# Design review: a nanobody against the Sog VWFC domain

The target was a VWFC domain of Sog, a dorsal-ventral patterning protein from Drosophila melanogaster. Its site combined a loop rich in proline and phenylalanine with a basic stretch near the C-terminus.

Target sequence: RGCRLGEQFHPAGASWHPFLPPNGFDTCTTCSCDPLTLEIRCPRLVCPPLQCSEKLAYRPDKKACCKICP

Starting nanobody: QVQLQESGGGLVQPGGSLRLSCAASGFTVSSANVGWVRQAPGEGREWVSAINGDDGSTYYADSVKGRFTIARDNVKNTLYLLMDSLKSDDTAVYYCARQGYYDDGGAGGIDYWGQGTQVTVSS

Here is the predicted structure of the unmutated complex.
């Protein structure tokens, strides 16, 4: 039981970041397989505008989609 | 500093098996997006397999599904690629790779590579 996205199978209730060759895992997008409907949704995070100079902005970790301000 | 060192390549007959290892230093493998990229002579590089550090989800290229398995060892900080049912088309240099940042502009890619390990499948 689960969802298929292209050739990949995901169990019901799973959440994941899609892999988009050649770039890699898209950590700005989180897909999920609805455990009841077995439908896939992949909403994309829209980063809020920075409230500081771009020079001050940083990612809190290597996998973060968005930069943040100190 | 970040270092990735591959080992385990060699010459093997079709249908054979190999286990590639990638010893990592300078970061924790289990918290990173890491994988294996291969390059055959005269061809471009292709992702073979990858594993997401946050959720453990995996990617396999269609050409290797069912034959290759990616695995991690947290104690040894090591990434593995278990290759079964090897074919001549699998002949390539295999690189351990760490994915860099991915932003909402679609940028991404590999920020660190190993030196590579040669896998040769011939009868």
């Amino acid at each position: 039981r689960g969802c298929r996205l292209g050739e990949q199978f995901h169990p019901a209730g799973a959440s994941w970041h899609p892999f988009l060759p050649p770039n890699g895992f898209d950590t700005c997008t989180t897909c999920s397989c609805d455990p009841l409907t077995l439908e896939i949704r992949c909403p994309r995070l829209v980063c809020p505008p920075l409230q500081c100079s771009e020079k001050l902005a940083y990612r809190p970790d290597k996998k973060a989609c968005c930069k943040i301000c100190p | 500093q970040v270092q990735l060192q591959e080992s385990g390549g060699g010459l093997v007959q079709p249908g054979g098996s190999l286990r590639l290892s990638c010893a990592a230093s300078g970061f924790t493998v289990s918290s990173a997006n890491v994988g294996w990229v291969r390059q055959a002579p005269g061809e471009g590089r292709e992702w073979v397999s990858a594993i997401n550090g946050d959720d453990g989800s995996t990617y396999y290229a269609d050409s290797v599904k069912g034959r290759f398995t990616i695995a991690r060892d947290n104690v040894k900080n090591t990434l593995y690629l278990l290759m079964d049912s090897l074919k001549s088309d699998d002949t390539a240099v295999y690189y351990c790779a760490r994915q860099g940042y991915y932003d909402d502009g679609g940028a991404g890619g590999i920020d660190y590579w190993g030196q590579g390990t040669q896998v040769t499948v011939s009868s």

Residues are numbered sequentially along each chain, without an antibody numbering scheme. All structures were predicted computationally, and all outcomes were calculated from their interfaces rather than measured.

Initially, the binder's W47, A50 and Y59 gathered around target F19, while its N33, N52 and Q99 lay against target F25. Binder D54 and D103 paired with target K63 and R59. Each candidate was made by editing the best nanobody so far, called the parent.

## CDR3 along the target's loops

Candidate 1 combined V29F in CDR1, where valine had no stable target contact, with D103L in CDR3, where aspartate formed a salt bridge to target R59. Predicted binding was about unchanged, and the parent stayed. The model could not place this binder reliably, leaving the leucine's contacts unknown.

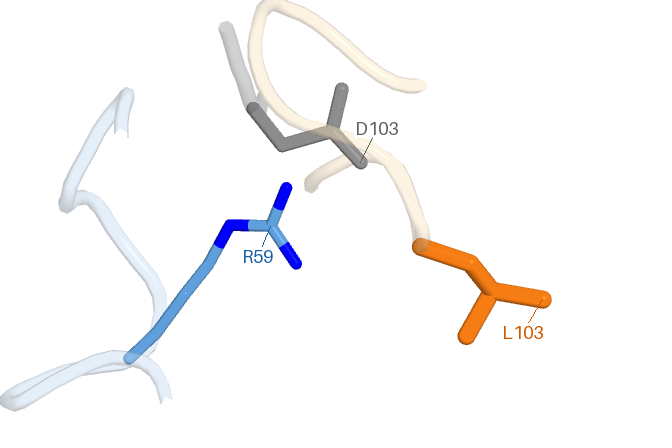
D103L near target R59, with the old binder laid onto the new pose, the old side chain gray, the new one orange and target residues blue. The close-ups each come from a single predicted structure, whose polar contacts are dashed; some don't hold up in repeat predictions, and the text doesn't count them.

Candidate 2 carried S57I in CDR2 and Q99E in CDR3. The serine had grazed target W16, H17 and F25; the glutamine had rested on target G24 and F25, hydrogen bonding to the latter's backbone. Expected to bind about as well as the parent, it was set aside. The pose shifted and I57 met target H10, while E99 kept the glutamine's contacts, probably through its similar shape.

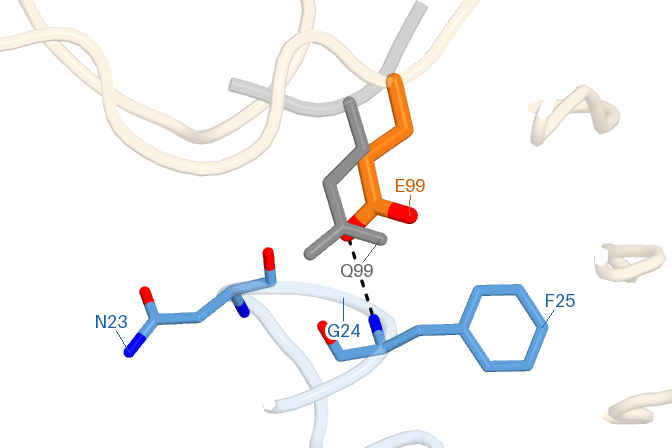
Q99E beside target N23, G24 and F25.

Candidate 3 paired V29F, at the noncontacting CDR1 position, with A107G, where alanine brushed target N23. The edits were predicted to strengthen binding slightly and were carried forward. F29 found no steady partner, but the G107 backbone hydrogen bonded to target N23. Glycine's flexibility may have allowed that bond, although binder D104 lost one to target R44.

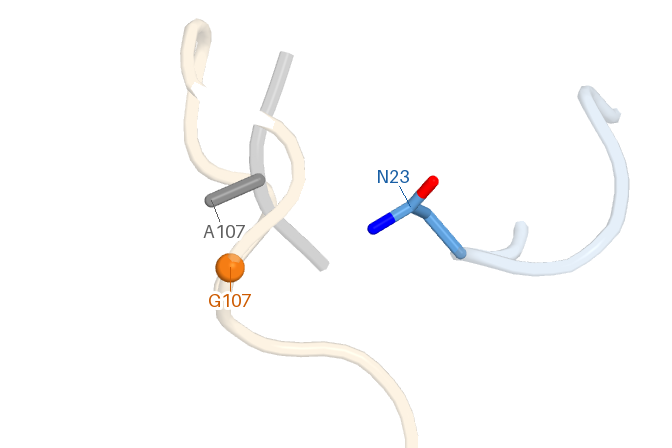
A107G beside target N23.

Candidate 4 made the single edit G106N, at another light contact with target N23. Predicted binding hardly moved, and glycine stayed. The N106 backbone bonded to target N23, and contacts appeared elsewhere with target Q8, H17 and K62. These additions did not explain the flat result.

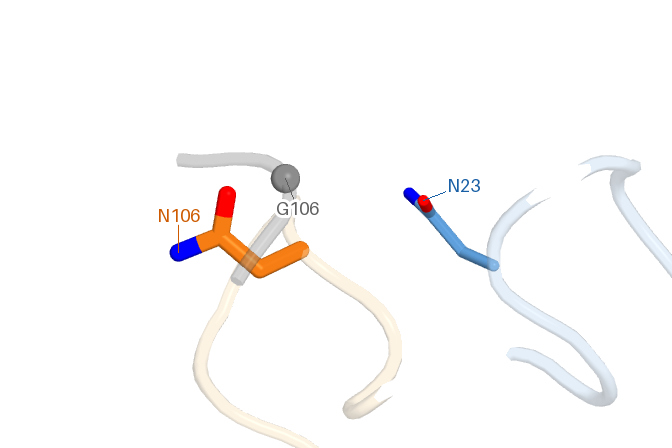
G106N beside target N23.

In candidate 5, Y102M replaced a tyrosine lying against target N23 and D26, and G107H replaced the glycine bonded to target N23. It was expected to be a stronger binder and became the parent. M102 lay along target D26, T27 and C28, with a backbone hydrogen bond to target R59, and binder D111 gained a salt bridge to target K62. H107 made no lasting contact, so the flexible methionine was a plausible contributor, though it was not isolated.

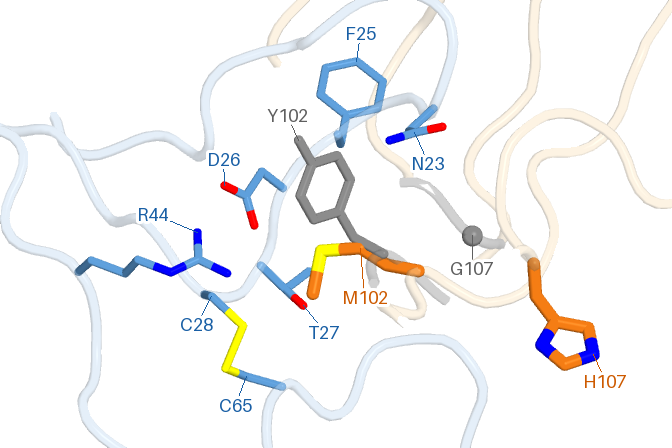
Y102M and G107H with target N23, F25, D26, T27, C28, R44 and C65.

## CDR2 and CDR3 around target F25 and R59

Candidate 6 introduced N52R, where asparagine touched target F25, and M102Y, where methionine spanned target D26 to C28 and bonded to target R59. The pair was predicted to weaken binding and was dropped. No dependable pose emerged. Arginine may have been too bulky beside the target's phenylalanine, but the two effects could not be separated.

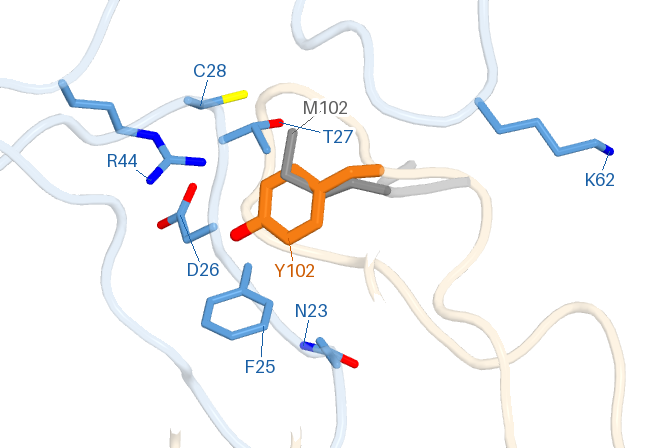
M102Y with target N23, F25, D26, T27, C28, R44 and K62.

Candidate 7 brought together N52G, Q99S, M102Y and D103L. The asparagine and glutamine had both contacted target F25, the methionine had covered target D26 to C28, and the aspartate had paired with target R59. This set was predicted to strengthen binding, and all four edits were kept.

In a shifted pose, the small G52 and S99 only skimmed the target. Y102 lay against target L20, N23 and D26 and formed backbone-to-backbone hydrogen bonds with target F25 and T27. L103 rested on target R59 and K63, whose long side chains offer nonpolar surface as well as charge. Binder T58 also gained a hydrogen bond to target Q8. Shrinking two side chains may have let CDR3 settle differently, but the gain belonged to the whole set.

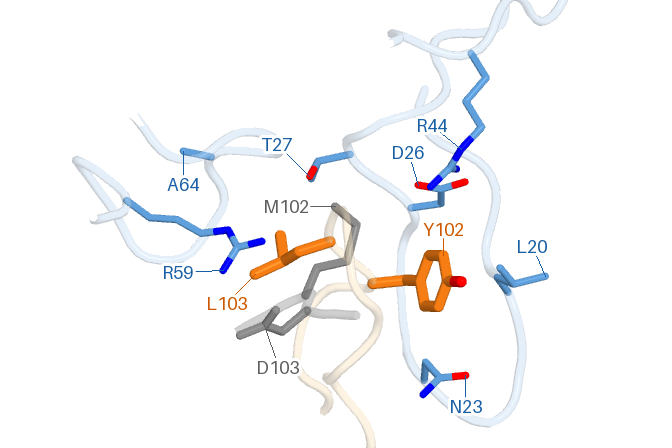
M102Y and D103L with target L20, N23, D26, T27, R44, R59 and A64.

Candidate 8 applied S99Q and L103D to a serine that skimmed target F19, N23 and G24 and a leucine that touched target R59 and K63. A weaker binder was expected, and the parent stood. Q99 regained its contacts with target G24 and F25, and D103 bonded to target R59 through its backbone. However, the pose moved, and binder D54, T58 and Y102 lost interactions with target K63, Q8 and L20, respectively. Those losses may have outweighed the local gains.

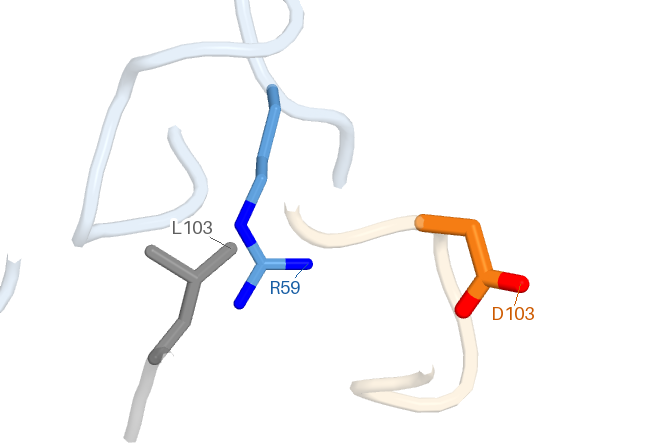
L103D near target R59, with the old binder laid onto the new pose.

Candidate 9 combined G52R, S57I, L103D and G108S. The two glycines had lightly touched target F25 and N23, respectively, while the serine met target W16 and the leucine met target R59 and K63. Predicted binding weakened sharply, and the edits were discarded. The pose was unresolved, although crowding by arginine at binder position 52 would also fit candidate 6.

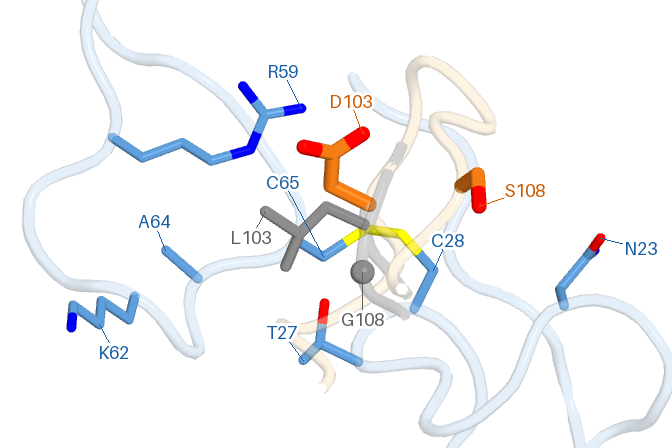
L103D and G108S with target N23, T27, C28, R59, K62, A64 and C65.

## CDR3 between target N23 and C65

Candidate 10 carried Y102V and D104Y. The tyrosine had lined the target loop between L20 and T27; the aspartate had touched target C47 and C65 and made backbone hydrogen bonds to target R59 and C65. It was expected to be a far weaker binder and was not retained. Its placement was uncertain. Removing one aromatic ring and adding another nearby may have disrupted the shape that aligned CDR3's backbone with the target.

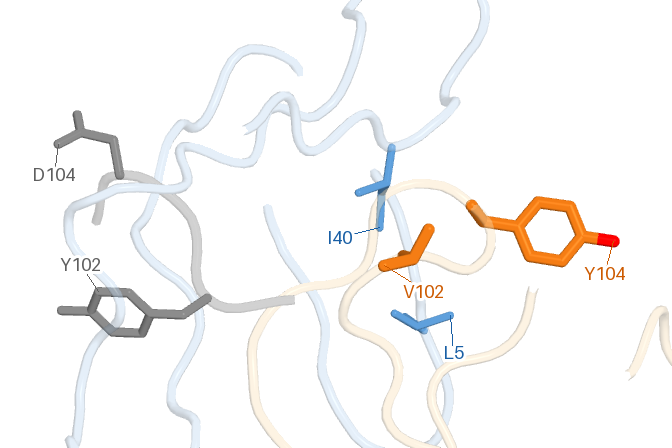
D104Y and Y102V with target L5 and I40, the old binder overlaid on the new pose.

Candidate 11 joined L103D, at the contact with target R59 and K63, to H107G, where histidine grazed target N23. Together they were predicted to weaken binding, so the parent remained. D103 formed a salt bridge to target R59 and G107 bonded to target N23, but binder Y102 left target L20 and binder D104 traded its backbone bond to target R59 for a salt bridge. Extra charge pairing apparently did not compensate for the altered fit.

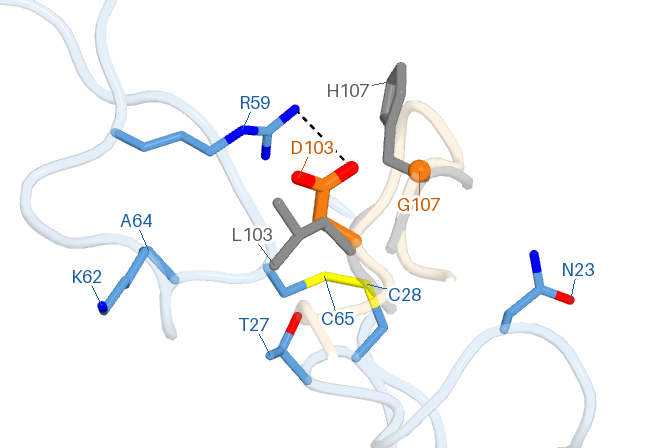
L103D and H107G with target N23, T27, C28, R59, K62, A64 and C65.

In candidate 12, G100H and H107S replaced residues with only glancing contacts, the glycine along target N23 to F25 and the histidine at target N23. The prediction was for weaker binding, and neither edit was kept. H100 remained marginal and S107 had no steady partner. Interactions with target Q8, H17 and L20 disappeared elsewhere, suggesting an indirect cost.

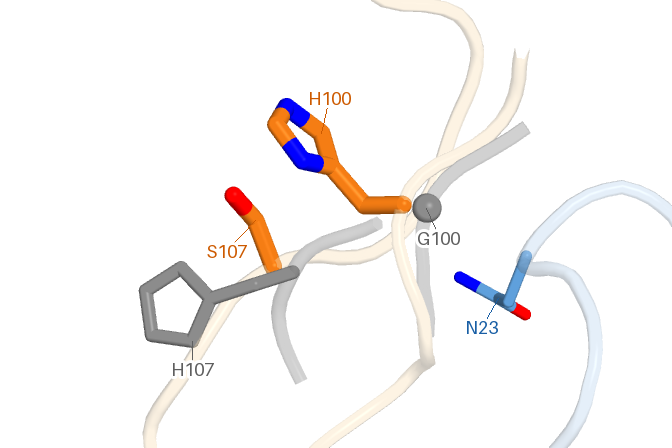
G100H and H107S beside target N23.

Candidate 13 made Y102N, at the tyrosine against target L20, N23 and D26, and G108Y, at a glycine just touching target N23. These edits were predicted to weaken binding greatly and were dropped. No trustworthy pose was available. Either the lost aromatic surface or the new bulk in a glycine-rich segment could have contributed.

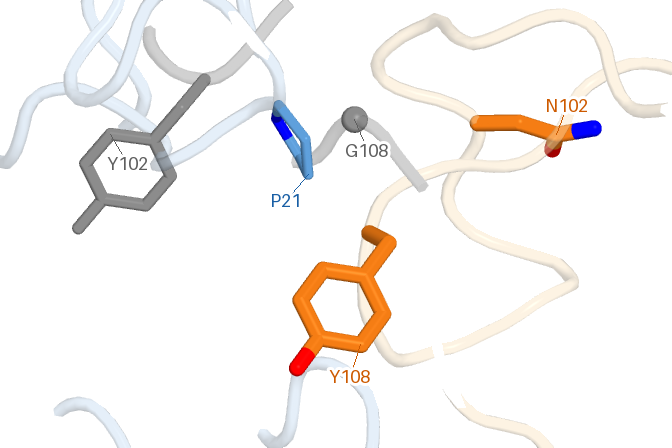
Y102N and G108Y with target P21, the old binder overlaid on the new pose.

## CDR3 and the flanking CDR1 and CDR2 positions

Candidate 14 edited CDR2 with D54Q and Y59W. The aspartate had formed a salt bridge to target K63, and the tyrosine had rested on target F19 and P21. A much weaker binder was expected, and the parent stayed. With no reliable pose, the lost charge and the larger ring both remained possible causes.

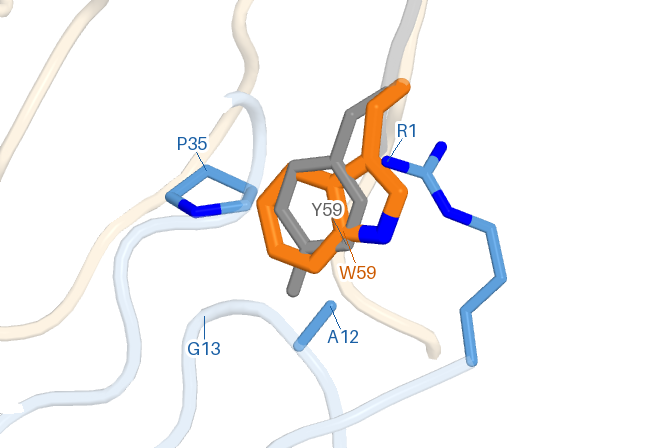
Y59W with target R1, A12, G13 and P35, the old binder overlaid on the new pose.

Candidate 15 made H107G alone, replacing the histidine that grazed target N23. The edit was predicted to strengthen binding and entered the parent. The G107 backbone hydrogen bonded to target N23, probably helped by glycine's conformational freedom, although binder D55 lost a bond to target H17. This design differed from candidate 11 only at binder position 103, isolating a predicted preference for leucine over aspartate in this setting.

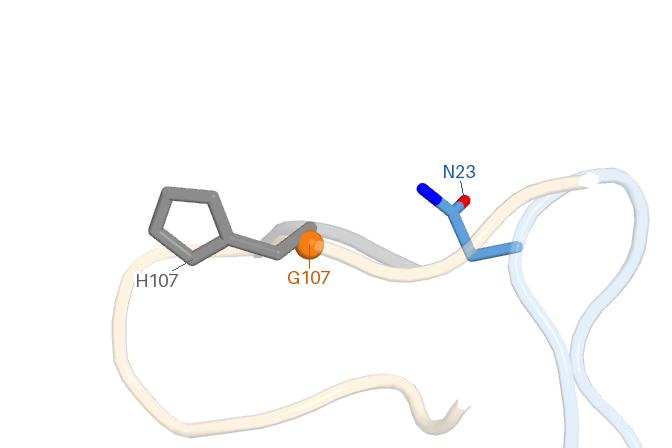
H107G beside target N23.

Candidate 16 coupled S31K, at a CDR1 serine without a stable contact, with L103D, at the leucine against target R59 and K63. Predicted binding was far weaker, and both edits were rejected. The binder could not be placed with confidence. Losing leucine probably contributed, while the lysine's share was unknown.

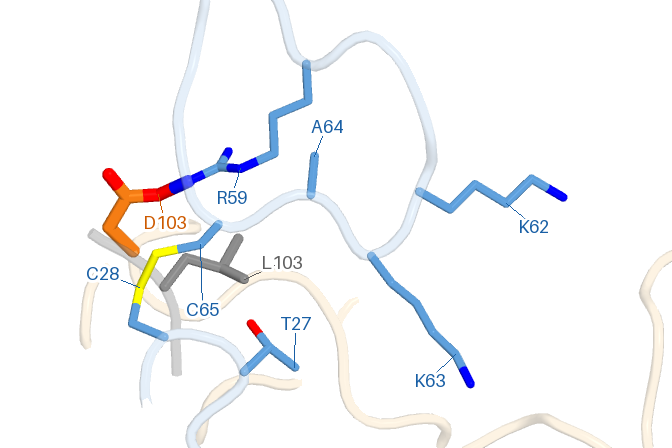
L103D with target T27, C28, R59 and K62 to C65.

Candidate 17 combined F29V, G52N, L103D and G107A. The phenylalanine had no steady contact, G52 skimmed target F25, L103 met target R59 and K63, and G107 bonded to target N23. It was expected to be a much weaker binder and was set aside. Its pose was uncertain. Only Q99S distinguished it from the starting nanobody, so that edit alone could not reproduce the parent's gains.

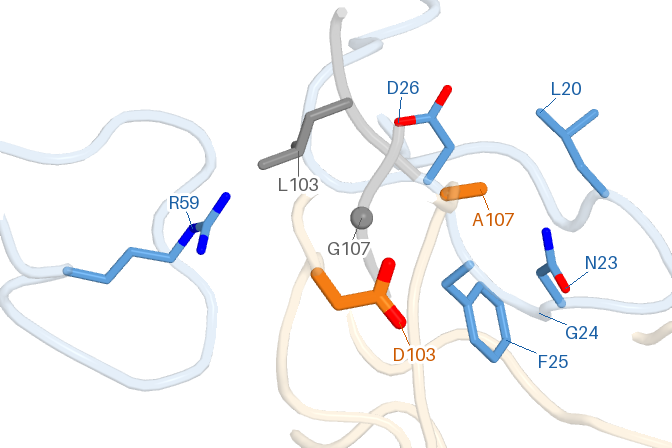
L103D and G107A with target L20, N23 to D26 and R59, the old binder overlaid on the new pose.

Candidate 18 carried D55S, Y59W, D104V and G107T. In the parent, D55 brushed target S15 to H17, Y59 covered target F19 and P21, D104 engaged target C47, R59 and C65, and G107 bonded to target N23. The set was predicted to weaken binding severely and was not kept. No clear pose explained this, though branched valine and threonine might have restricted backbone shapes that CDR3 needed.

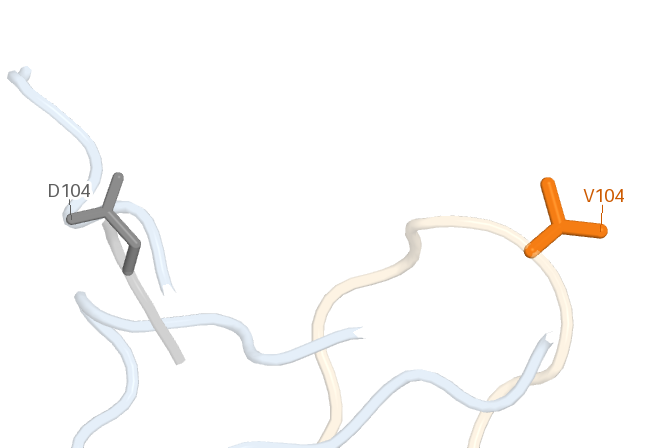
D104V with the old binder overlaid on the new pose and no target residue close enough to draw.

Candidate 19 made the single edit T58P, where threonine hydrogen bonded to target Q8 through both backbone and side chain. It was expected to be a far weaker binder, and threonine stayed. The new pose was unreliable. Proline lacks both a hydroxyl and a backbone amide hydrogen, so it may have broken those bonds or distorted CDR2.

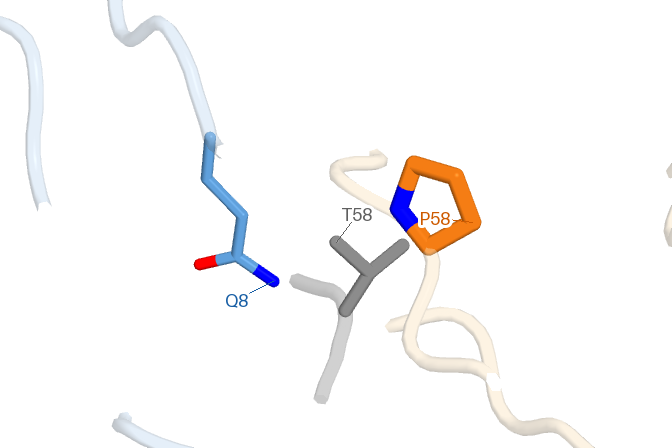
T58P beside target Q8.

## The interface as a whole

Candidate 15 was the best design, carrying V29F, N52G, Q99S, D103L and A107G relative to the start. It was predicted to bind far more strongly than the starting nanobody, with moderate confidence in the modelled interface.

Final nanobody: QVQLQESGGGLVQPGGSLRLSCAASGFTFSSANVGWVRQAPGEGREWVSAIGGDDGSTYYADSVKGRFTIARDNVKNTLYLLMDSLKSDDTAVYYCARSGYYLDGGGGGIDYWGQGTQVTVSS

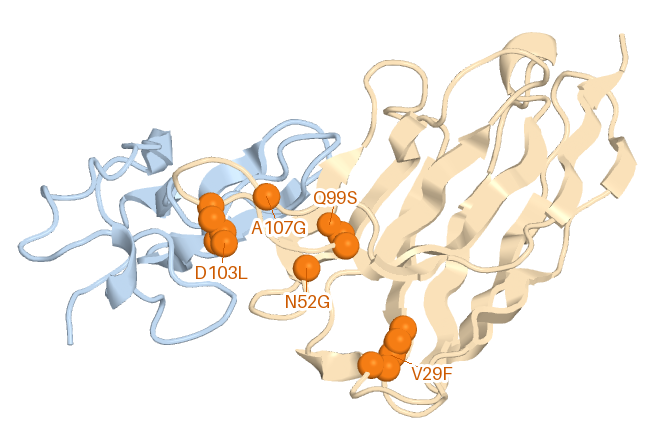
The final complex, with the target pale blue, the binder pale orange and side chains that differ from the start as orange spheres.

The predictions favored a binder that covered target F19, P21, P22 and F25 with mostly aromatic or nonpolar side chains, here W47, A50, Y59 and Y101, alongside N33. Small residues at binder positions 52 and 99 accompanied the best fit, though they arrived with other edits. In CDR2, that fit used T58 to hydrogen bond with target Q8 and acidic D54 to pair with target K63.

In CDR3, the favored arrangement placed aromatic Y102 along the target's proline-containing loop, nonpolar L103 against target R59 and K63, and D104 against target C47 and C65. Backbone hydrogen bonds carried much of this interface, including those from flexible G107 and G109 to target N23.

The clearest things to avoid in this setting were proline at binder position 58, histidine in place of glycine at 107, and aspartate at 103, despite the target's nearby positive charge. Arginine at binder position 52, tryptophan at 59, valine or asparagine at 102, and replacements of D104 or G108 also appeared only in weaker predicted binders, but always alongside other edits.